Q: The target is a ferritin-like diiron domain-containing protein from unclassified Candidatus Omnitrophota: MALDKGKIIKLMNEGLAMEYASQIQYLTQAAITTGPYADGLMARFAEIASDEMEHAKILRTRIAALGGVPTTKVGEIQIHKDSMQAVKINLRYERDTVDFYRKLLNLIPHDEVILYEAIEHVLQDSEEHVEELERLVGK

The starting binder is a nanobody: QLQLVESGGGLVQAGGSLRLSCTASGSTLFMGWFRQGPGKEREFVAVIAVDDGITYYVDSVKGRFTISRDNAKNTLYLQMNSLKSEDTAVYYCAALASPENPVYLYWGKGTRVTVSS

This is the structural model for those sequences.
Amino acid sequence: MALDKGKIIKLMNEGLAMEYASQIQYLTQAAITTGPYADGLMARFAEIASDEMEHAKILRTRIAALGGVPTTKVGEIQIHKDSMQAVKINLRYERDTVDFYRKLLNLIPHDEVILYEAIEHVLQDSEEHVEELERLVGK
Amino acid sequence: QLQLVESGGGLVQAGGSLRLSCTASGSTLFMGWFRQGPGKEREFVAVIAVDDGITYYVDSVKGRFTISRDNAKNTLYLQMNSLKSEDTAVYYCAALASPENPVYLYWGKGTRVTVSS
């Protein structure tokens, strides 16, 4: 199957904007979160923000390899000071991110090995973030 | 352990400008400015991702404040223009760093900015 580079670059740039927003959201929430378990959540949010930075680097590299220009746009950010509201906001965001990357991965032929594995890795990390956040909310 | 030292705070008239600095003792992943005004909770002001230079600002300072970084000096700046009385606060430098896993968030002691009418 032939790769639709124009469509894939556009979607990867949407994902990149999501990753930029996510890293800033997690960092900011780590810095201002109060309430139950705030210190532990601060540490976990900071670690996840670091993961989102690595995802952005992966996306920039793959967009450039396809001949695209990585976006500098930052997607929507939602910040809440209450620790449990912050966890719920982040969980919803990560679930949306998982859905986004699943759809993107379905558009990439398996023989595009470098690109496929790069998006699969980002998806896998996002799924792990969902599992971790679900445990924090008691699901 | 990462050390963050802020400077540049002071008294300034409304409409004026001030430049804050924060020097980090080591490598950082993100740096940013937060502030706490009288009787208020600490709030986000601006952040910069060190590796890719992506910035983000709280709406109330967009167009007036500019965050930047000198990578060679590990120094974060906040250029504050068109200052208003509501900008009066203690400004804190914050950094996300991972000298050895895991990642931690570090804070400076703060620098006071007072905007007079």
């Amino acid at each position: 199957m032939a790769l639709d580079k124009g469509k894939i670059i556009k979607l990867m740039n949407e994902g990149l904007a999501m990753e930029y927003a996510s890293q800033i959201q997690y960092l900011t929430q780590a810095a201002i979160t109060t309430g139950p378990y705030a210190d532990g959540l601060m540490a976990r949010f900071a670690e996840i923000a670091s993961d989102e930075m690595e995802h952005a680097k992966i996306l920039r590299t793959r967009i450039a390899a396809l001949g695209g220009v990585p976006t500098t746009k930052v997607g929507e950010i939602q910040i809440h000071k209450d620790s449990m509201q912050a966890v719920k906001i982040n969980l919803r965001y990560e679930r949306d991110t998982v859905d986004f990357y699943r759809k993107l991965l379905n558009l990439i032929p398996h023989d595009e090995v470098i690109l496929y594995e790069a998006i699969e890795h980002v998806l896998q990390d996002s799924e792990e973030h969902v599992e971790e956040l679900e445990r924090l909310v008691g699901k | 352990q990462l050390q963050l030292v802020e400077s540049g705070g002071g008294l300034v008239q409304a409409g004026g400008s001030l430049r804050l600095s924060c020097t980090a003792s080591g490598s950082t992943l993100f740096m940013g400015w937060f502030r706490q005004g009288p009787g208020k909770e600490r709030e986000f002001v601006a952040v910069i991702a060190v590796d890719d230079g992506i910035t983000y600002y709280v709406d109330s300072v967009k167009g007036r404040f500019t965050i930047s970084r000198d990578n060679a000096k590990n120094t974060l700046y906040l250029q504050m223009n068109s200052l208003k009385s509501e900008d009066t606060a203690v400004y804190y430098c914050a950094a996300l760093a991972s000298p050895e896993n895991p990642v931690y968030l570090y804070w400076g002691k703060g620098t006071r900015v007072t905007v007079s009418s």

Where does it sit?

A: On a mostly helical face. Binder Phe34, Phe44, Val47, Ile54 and Tyr56 cover target Tyr20, Ile24, Thr28, Ala31 and Ile32, plus loop residues Thr72 and Ile77. Binder Leu29 and Leu96 reach target Met53 and Leu27, while acidic binder residues pair with target Arg60 and Lys81. Numbering is sequential along each chain, with no antibody scheme. All structures and outcomes here come from computation, not measurement.

Q: The first trial changes binder aspartate 52 to glutamine, tyrosine 56 to isoleucine and proline 102 to tyrosine. What happens?

A: Asp52 forms a salt bridge with target Arg60, Tyr56 lies against target Ile24 and Ile77, and Pro102 grazes target Glu47. The variant is predicted to bind worse, and the model cannot place it reliably. Losing the charge pair or the aromatic ring could explain this.

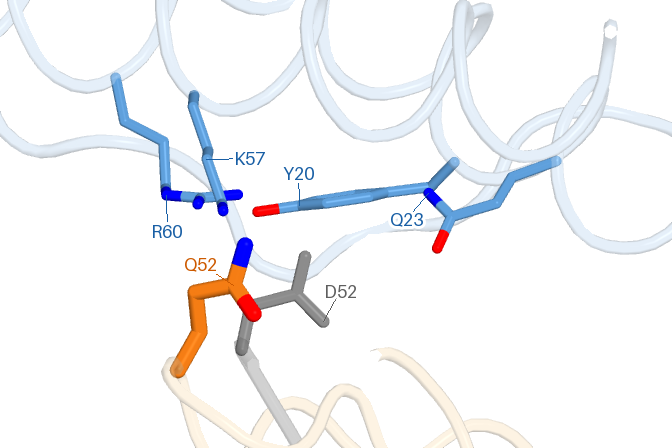
Aspartate 52 to glutamine near target Tyr20 and Arg60, with the old side chain gray, the new one orange and target residues blue. Here and below, any dashes link polar atoms that lie close in one sampled model; the text goes by what most predictions agree on, which may be fewer bonds.

Q: What about aspartate 51 to tryptophan with isoleucine 54 to tyrosine?

A: Asp51 pairs with target Arg60, and Ile54 rests on target Tyr20 and Thr72. This comes out far behind the starting design in the prediction, with no dependable pose. Two large rings may crowd the site, though neither can be blamed alone.

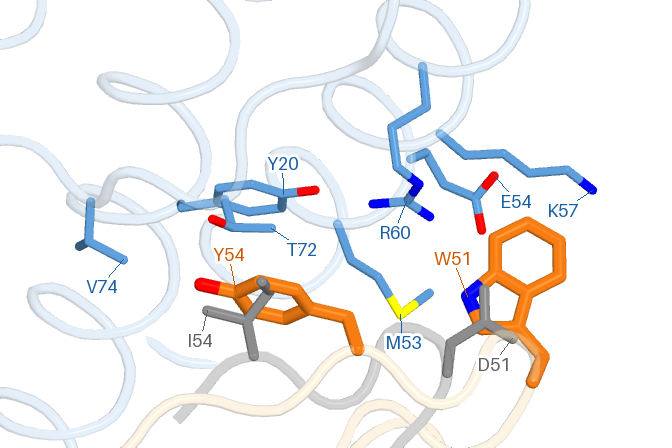
Isoleucine 54 to tyrosine and aspartate 51 to tryptophan, near target Tyr20, Arg60 and Thr72.

Q: And valine 103 to isoleucine with leucine 105 to tyrosine?

A: Val103 touches target Ala46 and Glu47, while Leu105 covers target Ala30, Ala31 and Met42. The variant is far less likely to bind, by the model, and its placement is uncertain. Both side chains grow where the fit may already be close.

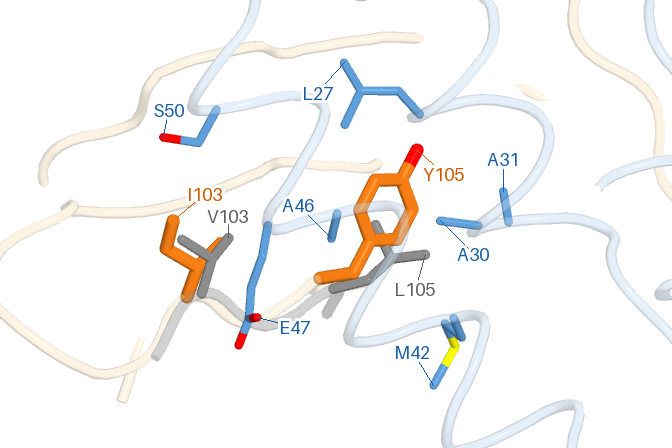
Leucine 105 to tyrosine and valine 103 to isoleucine, near target Ala30, Ala31 and Ala46.

Q: How do leucine 29 to phenylalanine and alanine 49 to histidine fare?

A: Leu29 lies on target Met53, and binder Ala49 only brushes target Gln23. The prediction is about level, so neither is kept. Phe29 still meets Met53 and His49 hydrogen bonds to Gln23, but packing is both gained and lost elsewhere, perhaps cancelling out.

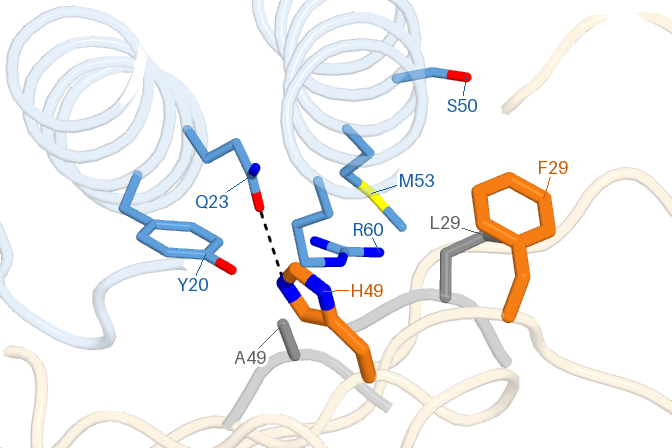
Alanine 49 to histidine and leucine 29 to phenylalanine, near target Gln23 and Met53.

Q: What does proline 102 to lysine do?

A: Pro102 hardly reaches target Glu47. Predicted binding is essentially unchanged, and the starting design remains the current lead. Lys102 finds no lasting partner, suggesting that a nearby opposite charge is not enough to make a salt bridge.

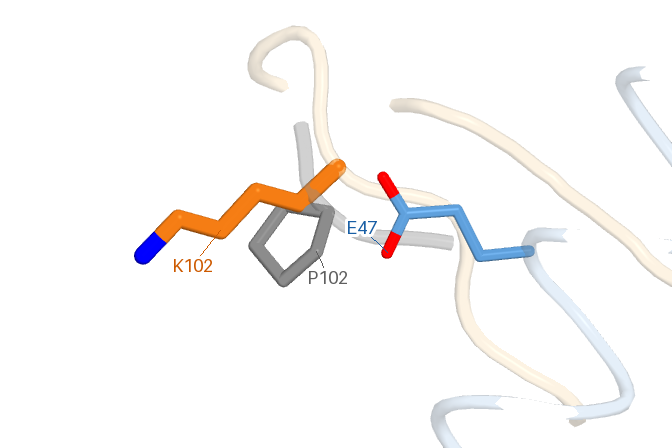
Proline 102 to lysine, near target Glu47.

Q: And leucine 29 to proline?

A: Leu29 contacts target Met53. The substitution is computed to be unfavorable, leaving no trustworthy pose. Proline restricts the backbone and may distort this binder loop.

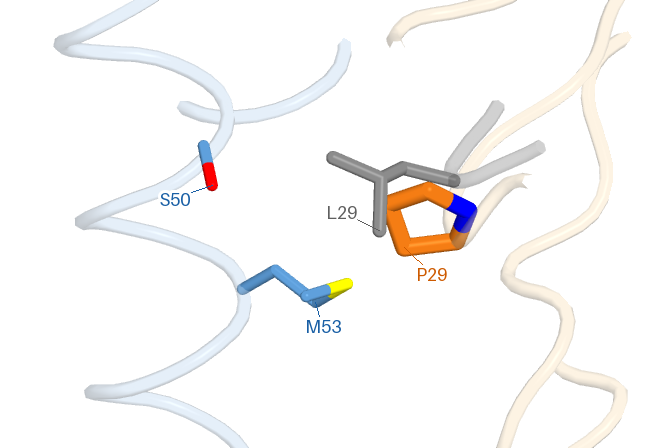
Leucine 29 to proline, near target Ser50 and Met53.

Q: What about isoleucine 54 to lysine?

A: Ile54 sits against target Tyr20 and Thr72. This variant is predicted to bind far worse and cannot be placed with confidence. A charge probably sits poorly where a branched hydrocarbon covers the target's ring.

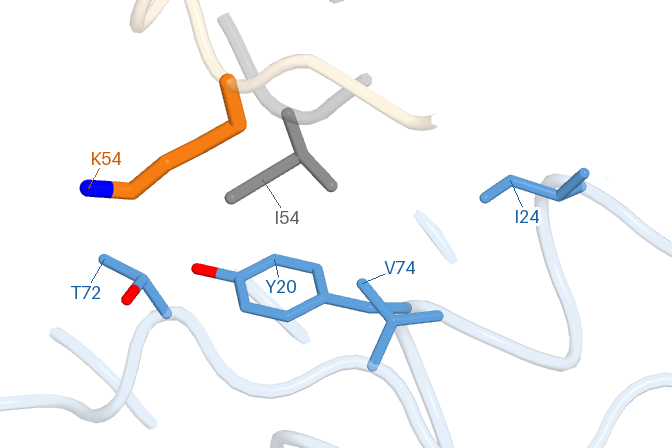
Isoleucine 54 to lysine, near target Tyr20 and Thr72.

Q: And tyrosine 56 to arginine?

A: Tyr56 spans target Ile24 and Ile77. The variant comes out far behind in the prediction. Its contacts are uncertain, but those isoleucines offer nothing to offset a buried charge, a plausible cause.

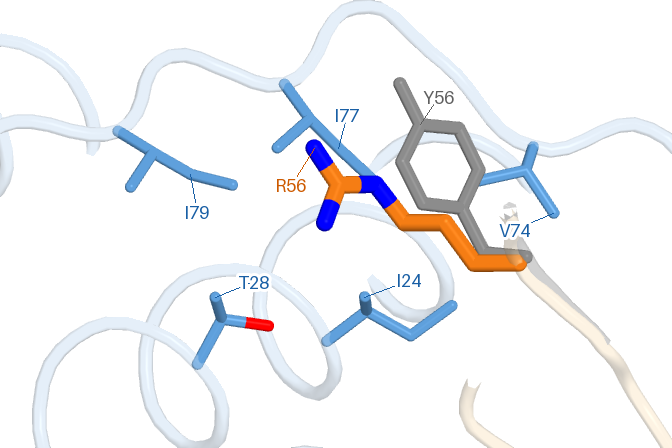
Tyrosine 56 to arginine, laid onto the earlier design's pose, near target Ile24 and Ile77.

Q: What follows from alanine 49 to leucine?

A: Binder Ala49 scarcely reaches target Gln23. The modelled interface improves, and this becomes the current lead. Leu49 presses against target Tyr20 and Gln23, and binder Tyr56 picks up target Val74. The longer nonpolar side chain seems to fill space that alanine leaves empty.

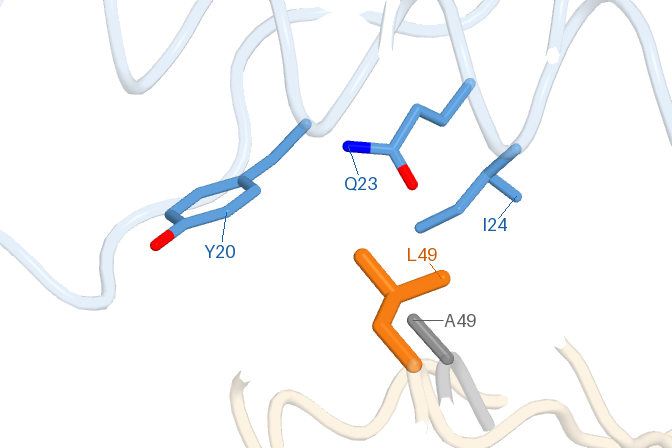
Alanine 49 to leucine, near target Tyr20, Gln23 and Ile24.

Q: On that background, what about leucine 29 to tyrosine?

A: Leu29 leans on target Met53. The variant is predicted to bind better, so Tyr29 is carried forward. It keeps that contact, while binder Leu49 gains target Ile24 and Tyr56 loses target Val74. A side chain with a polar tip may suit this spot, but the contacts do not clearly explain the gain.

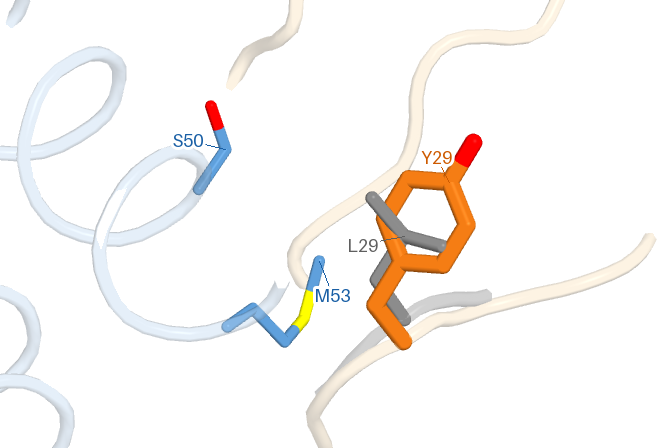
Leucine 29 to tyrosine, near target Ser50 and Met53.

Q: And tyrosine 29 to phenylalanine with leucine 49 to valine?

A: Tyr29 meets target Met53, and Leu49 covers target Tyr20, Gln23 and Ile24. The modelled interface deteriorates. Phe29 holds on to Met53, but Val49 only skims Gln23, and binder Phe34 loses target Ile32. Valine's shorter reach is a likely cause, though the missing hydroxyl could contribute.

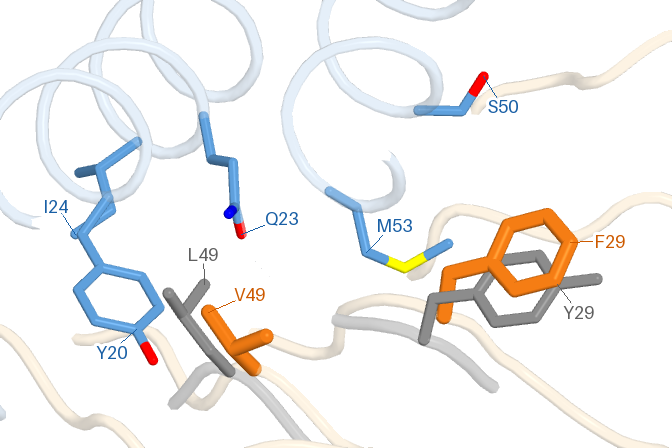
Leucine 49 to valine and tyrosine 29 to phenylalanine, near target Tyr20, Gln23 and Met53.

Q: What about valine 47 to methionine, aspartate 52 to leucine and leucine 96 to isoleucine?

A: In the current lead, Val47 touches target Ile24, Asp52 hydrogen bonds to target Tyr20 and pairs with target Arg60, and Leu96 covers target Leu27, Ala46 and Ser50. The combination is computed to be unfavorable. Met47 and Leu52 keep their neighbors, but the polar bonds at 52 vanish and Ile96 retains only Leu27. These losses may outweigh a new backbone hydrogen bond from binder Pro99 to target Ser50.

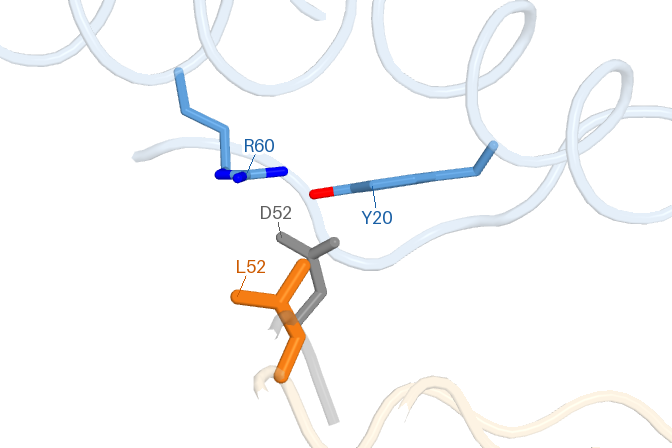
Aspartate 52 to leucine, near target Tyr20 and Arg60.

Q: How do aspartate 51 to leucine and valine 103 to leucine compare?

A: Asp51 now pairs with target Lys57, and Val103 touches target Ser50. The prediction hardly moves, and neither is kept. Leu51 settles on target Met53, while Leu103 only grazes target Ala46 and Ser50. New packing may offset the lost salt bridge, or that bridge may matter little.

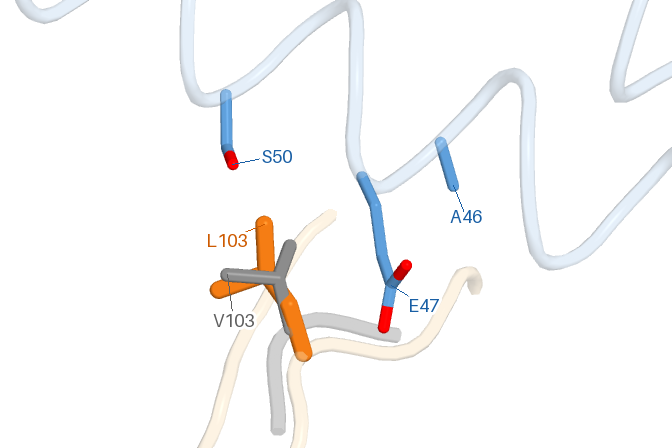
Valine 103 to leucine, near target Ala46, Glu47 and Ser50.

Q: What does leucine 49 to alanine do here?

A: Leu49 lies across target Tyr20, Gln23 and Ile24. The reversion is far less likely to bind, by the model. Binder Ala49 makes no stable contact, and Phe34 loses target Ile32. As a lone substitution, this is good evidence that leucine's bulk matters.

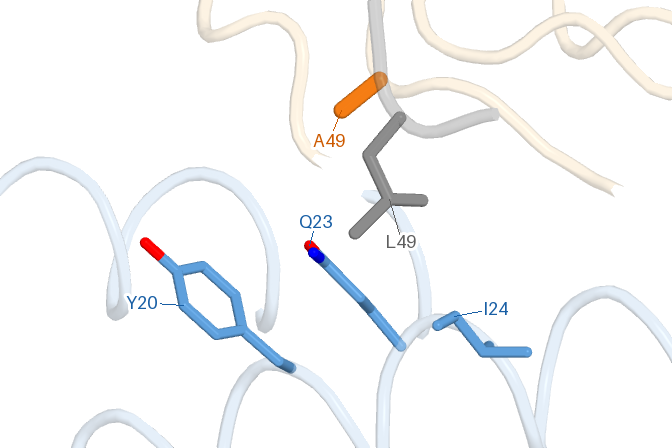
Leucine 49 to alanine, near target Tyr20, Gln23 and Ile24.

Q: And phenylalanine 30 to isoleucine with aspartate 51 to glutamate?

A: Phe30 rests on target Leu27, and Asp51 pairs with target Lys57. This comes out ahead in the prediction and becomes the current lead. Ile30 keeps Leu27 and Glu51 pairs with target Arg60, though binder Leu49 loses target Ile24. Either the longer acid or the smaller hydrophobic residue could ease the fit.

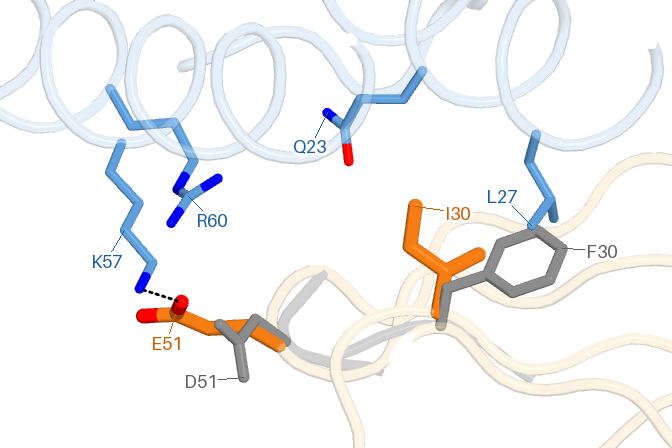
Phenylalanine 30 to isoleucine and aspartate 51 to glutamate, near target Leu27, Lys57 and Arg60.

Q: What about leucine 49 to valine, glutamate 51 to aspartate and leucine 96 to isoleucine?

A: Leu49 touches target Tyr20 and Gln23, Glu51 pairs with target Arg60, and Leu96 covers the target's Leu27, Ala46 and Ala49. The modelled interface deteriorates sharply. Val49 loses Tyr20, Asp51 has no consistent partner, and Ile96 loses target Ala49. Each replacement reaches less far, which probably loosens the fit, but their shares cannot be separated.

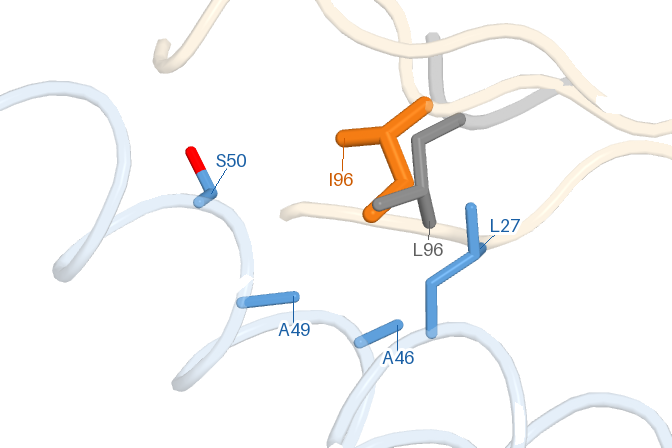
Leucine 96 to isoleucine, near target Leu27, Ala46 and Ala49.

Q: And glutamate 51 to lysine?

A: Glu51 forms a salt bridge with target Arg60. Predicted binding stays about the same, and Glu51 remains. Lys51 holds no target residue, and binder Arg42 loses a hydrogen bond to the backbone of target Ala31. Since even charge reversal is tolerated, this salt bridge seems to contribute little.

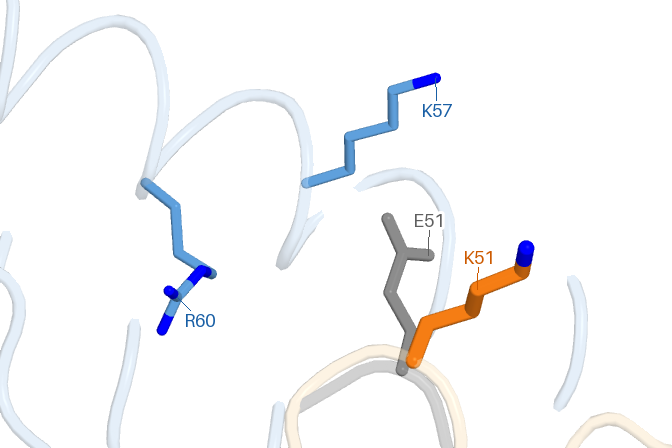
Glutamate 51 to lysine, near target Lys57 and Arg60.

Q: What comes of tyrosine 29 to glutamine, serine 98 to arginine and asparagine 101 to glycine?

A: Tyr29 lies on target Met53, while Ser98 and Asn101 have no regular target partner. The variant is predicted to bind better, and all three are kept. Gln29 still touches Met53, both Gln29 and Arg98 hydrogen bond to target Ser50, and binder Leu96 also meets that serine. Gly101 makes no lasting contact. The new hydrogen bonds plausibly help, although no substitution is isolated.

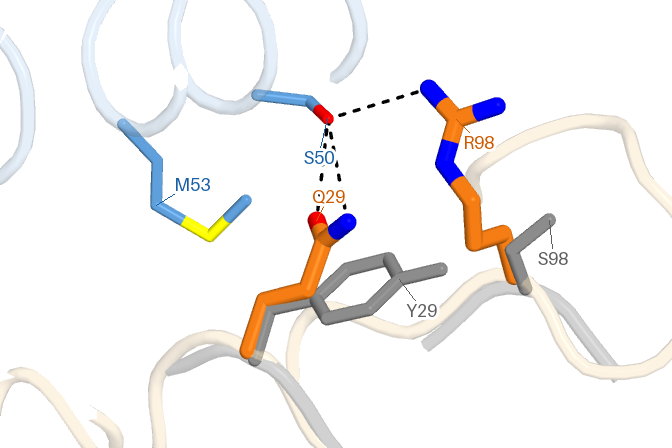
Tyrosine 29 to glutamine and serine 98 to arginine, near target Ser50 and Met53.

Q: Which design is best overall?

A: The one carrying Gln29, Ile30, Leu49, Glu51, Arg98 and Gly101. It is predicted to bind far better than the start, with a confidently modelled interface. Its sequence is: QLQLVESGGGLVQAGGSLRLSCTASGSTQIMGWFRQGPGKEREFVAVILVEDGITYYVDSVKGRFTISRDNAKNTLYLQMNSLKSEDTAVYYCAALARPEGPVYLYWGKGTRVTVSS

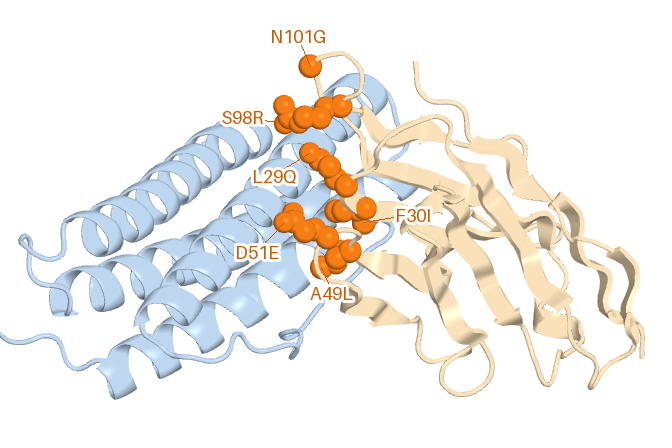
The whole final complex, with the target pale blue, the binder pale orange and side chains that differ from the start as orange spheres.

Q: So what does this target want from a binder?

A: The predictions favor close nonpolar packing around target Tyr20, Gln23 and Ile24. Binder Leu49 has the clearest support, alongside a branched hydrophobic residue at 54 and tyrosine at 56. They also favor keeping binder Leu96 and Leu105 against the helices and Asp52 between target Tyr20 and Arg60, though these change only in combinations. Binder Phe34, Phe44 and Trp107 cover target Thr28 and Ala31, and Glu41 pairs with target Lys81, but none is varied.

At binder position 29, the model prefers tyrosine or glutamine, which lie on target Met53 and carry a polar tip. Hydrogen bonds to target Ser50 may add to that, while binder positions 51 and 102 look more tolerant.

The predictions disfavor alanine at 49, proline at 29 and positive charge at 54 or 56. Less certainly, they also disfavor valine at 49, isoleucine at 96 and large rings at 51, 54 or 105.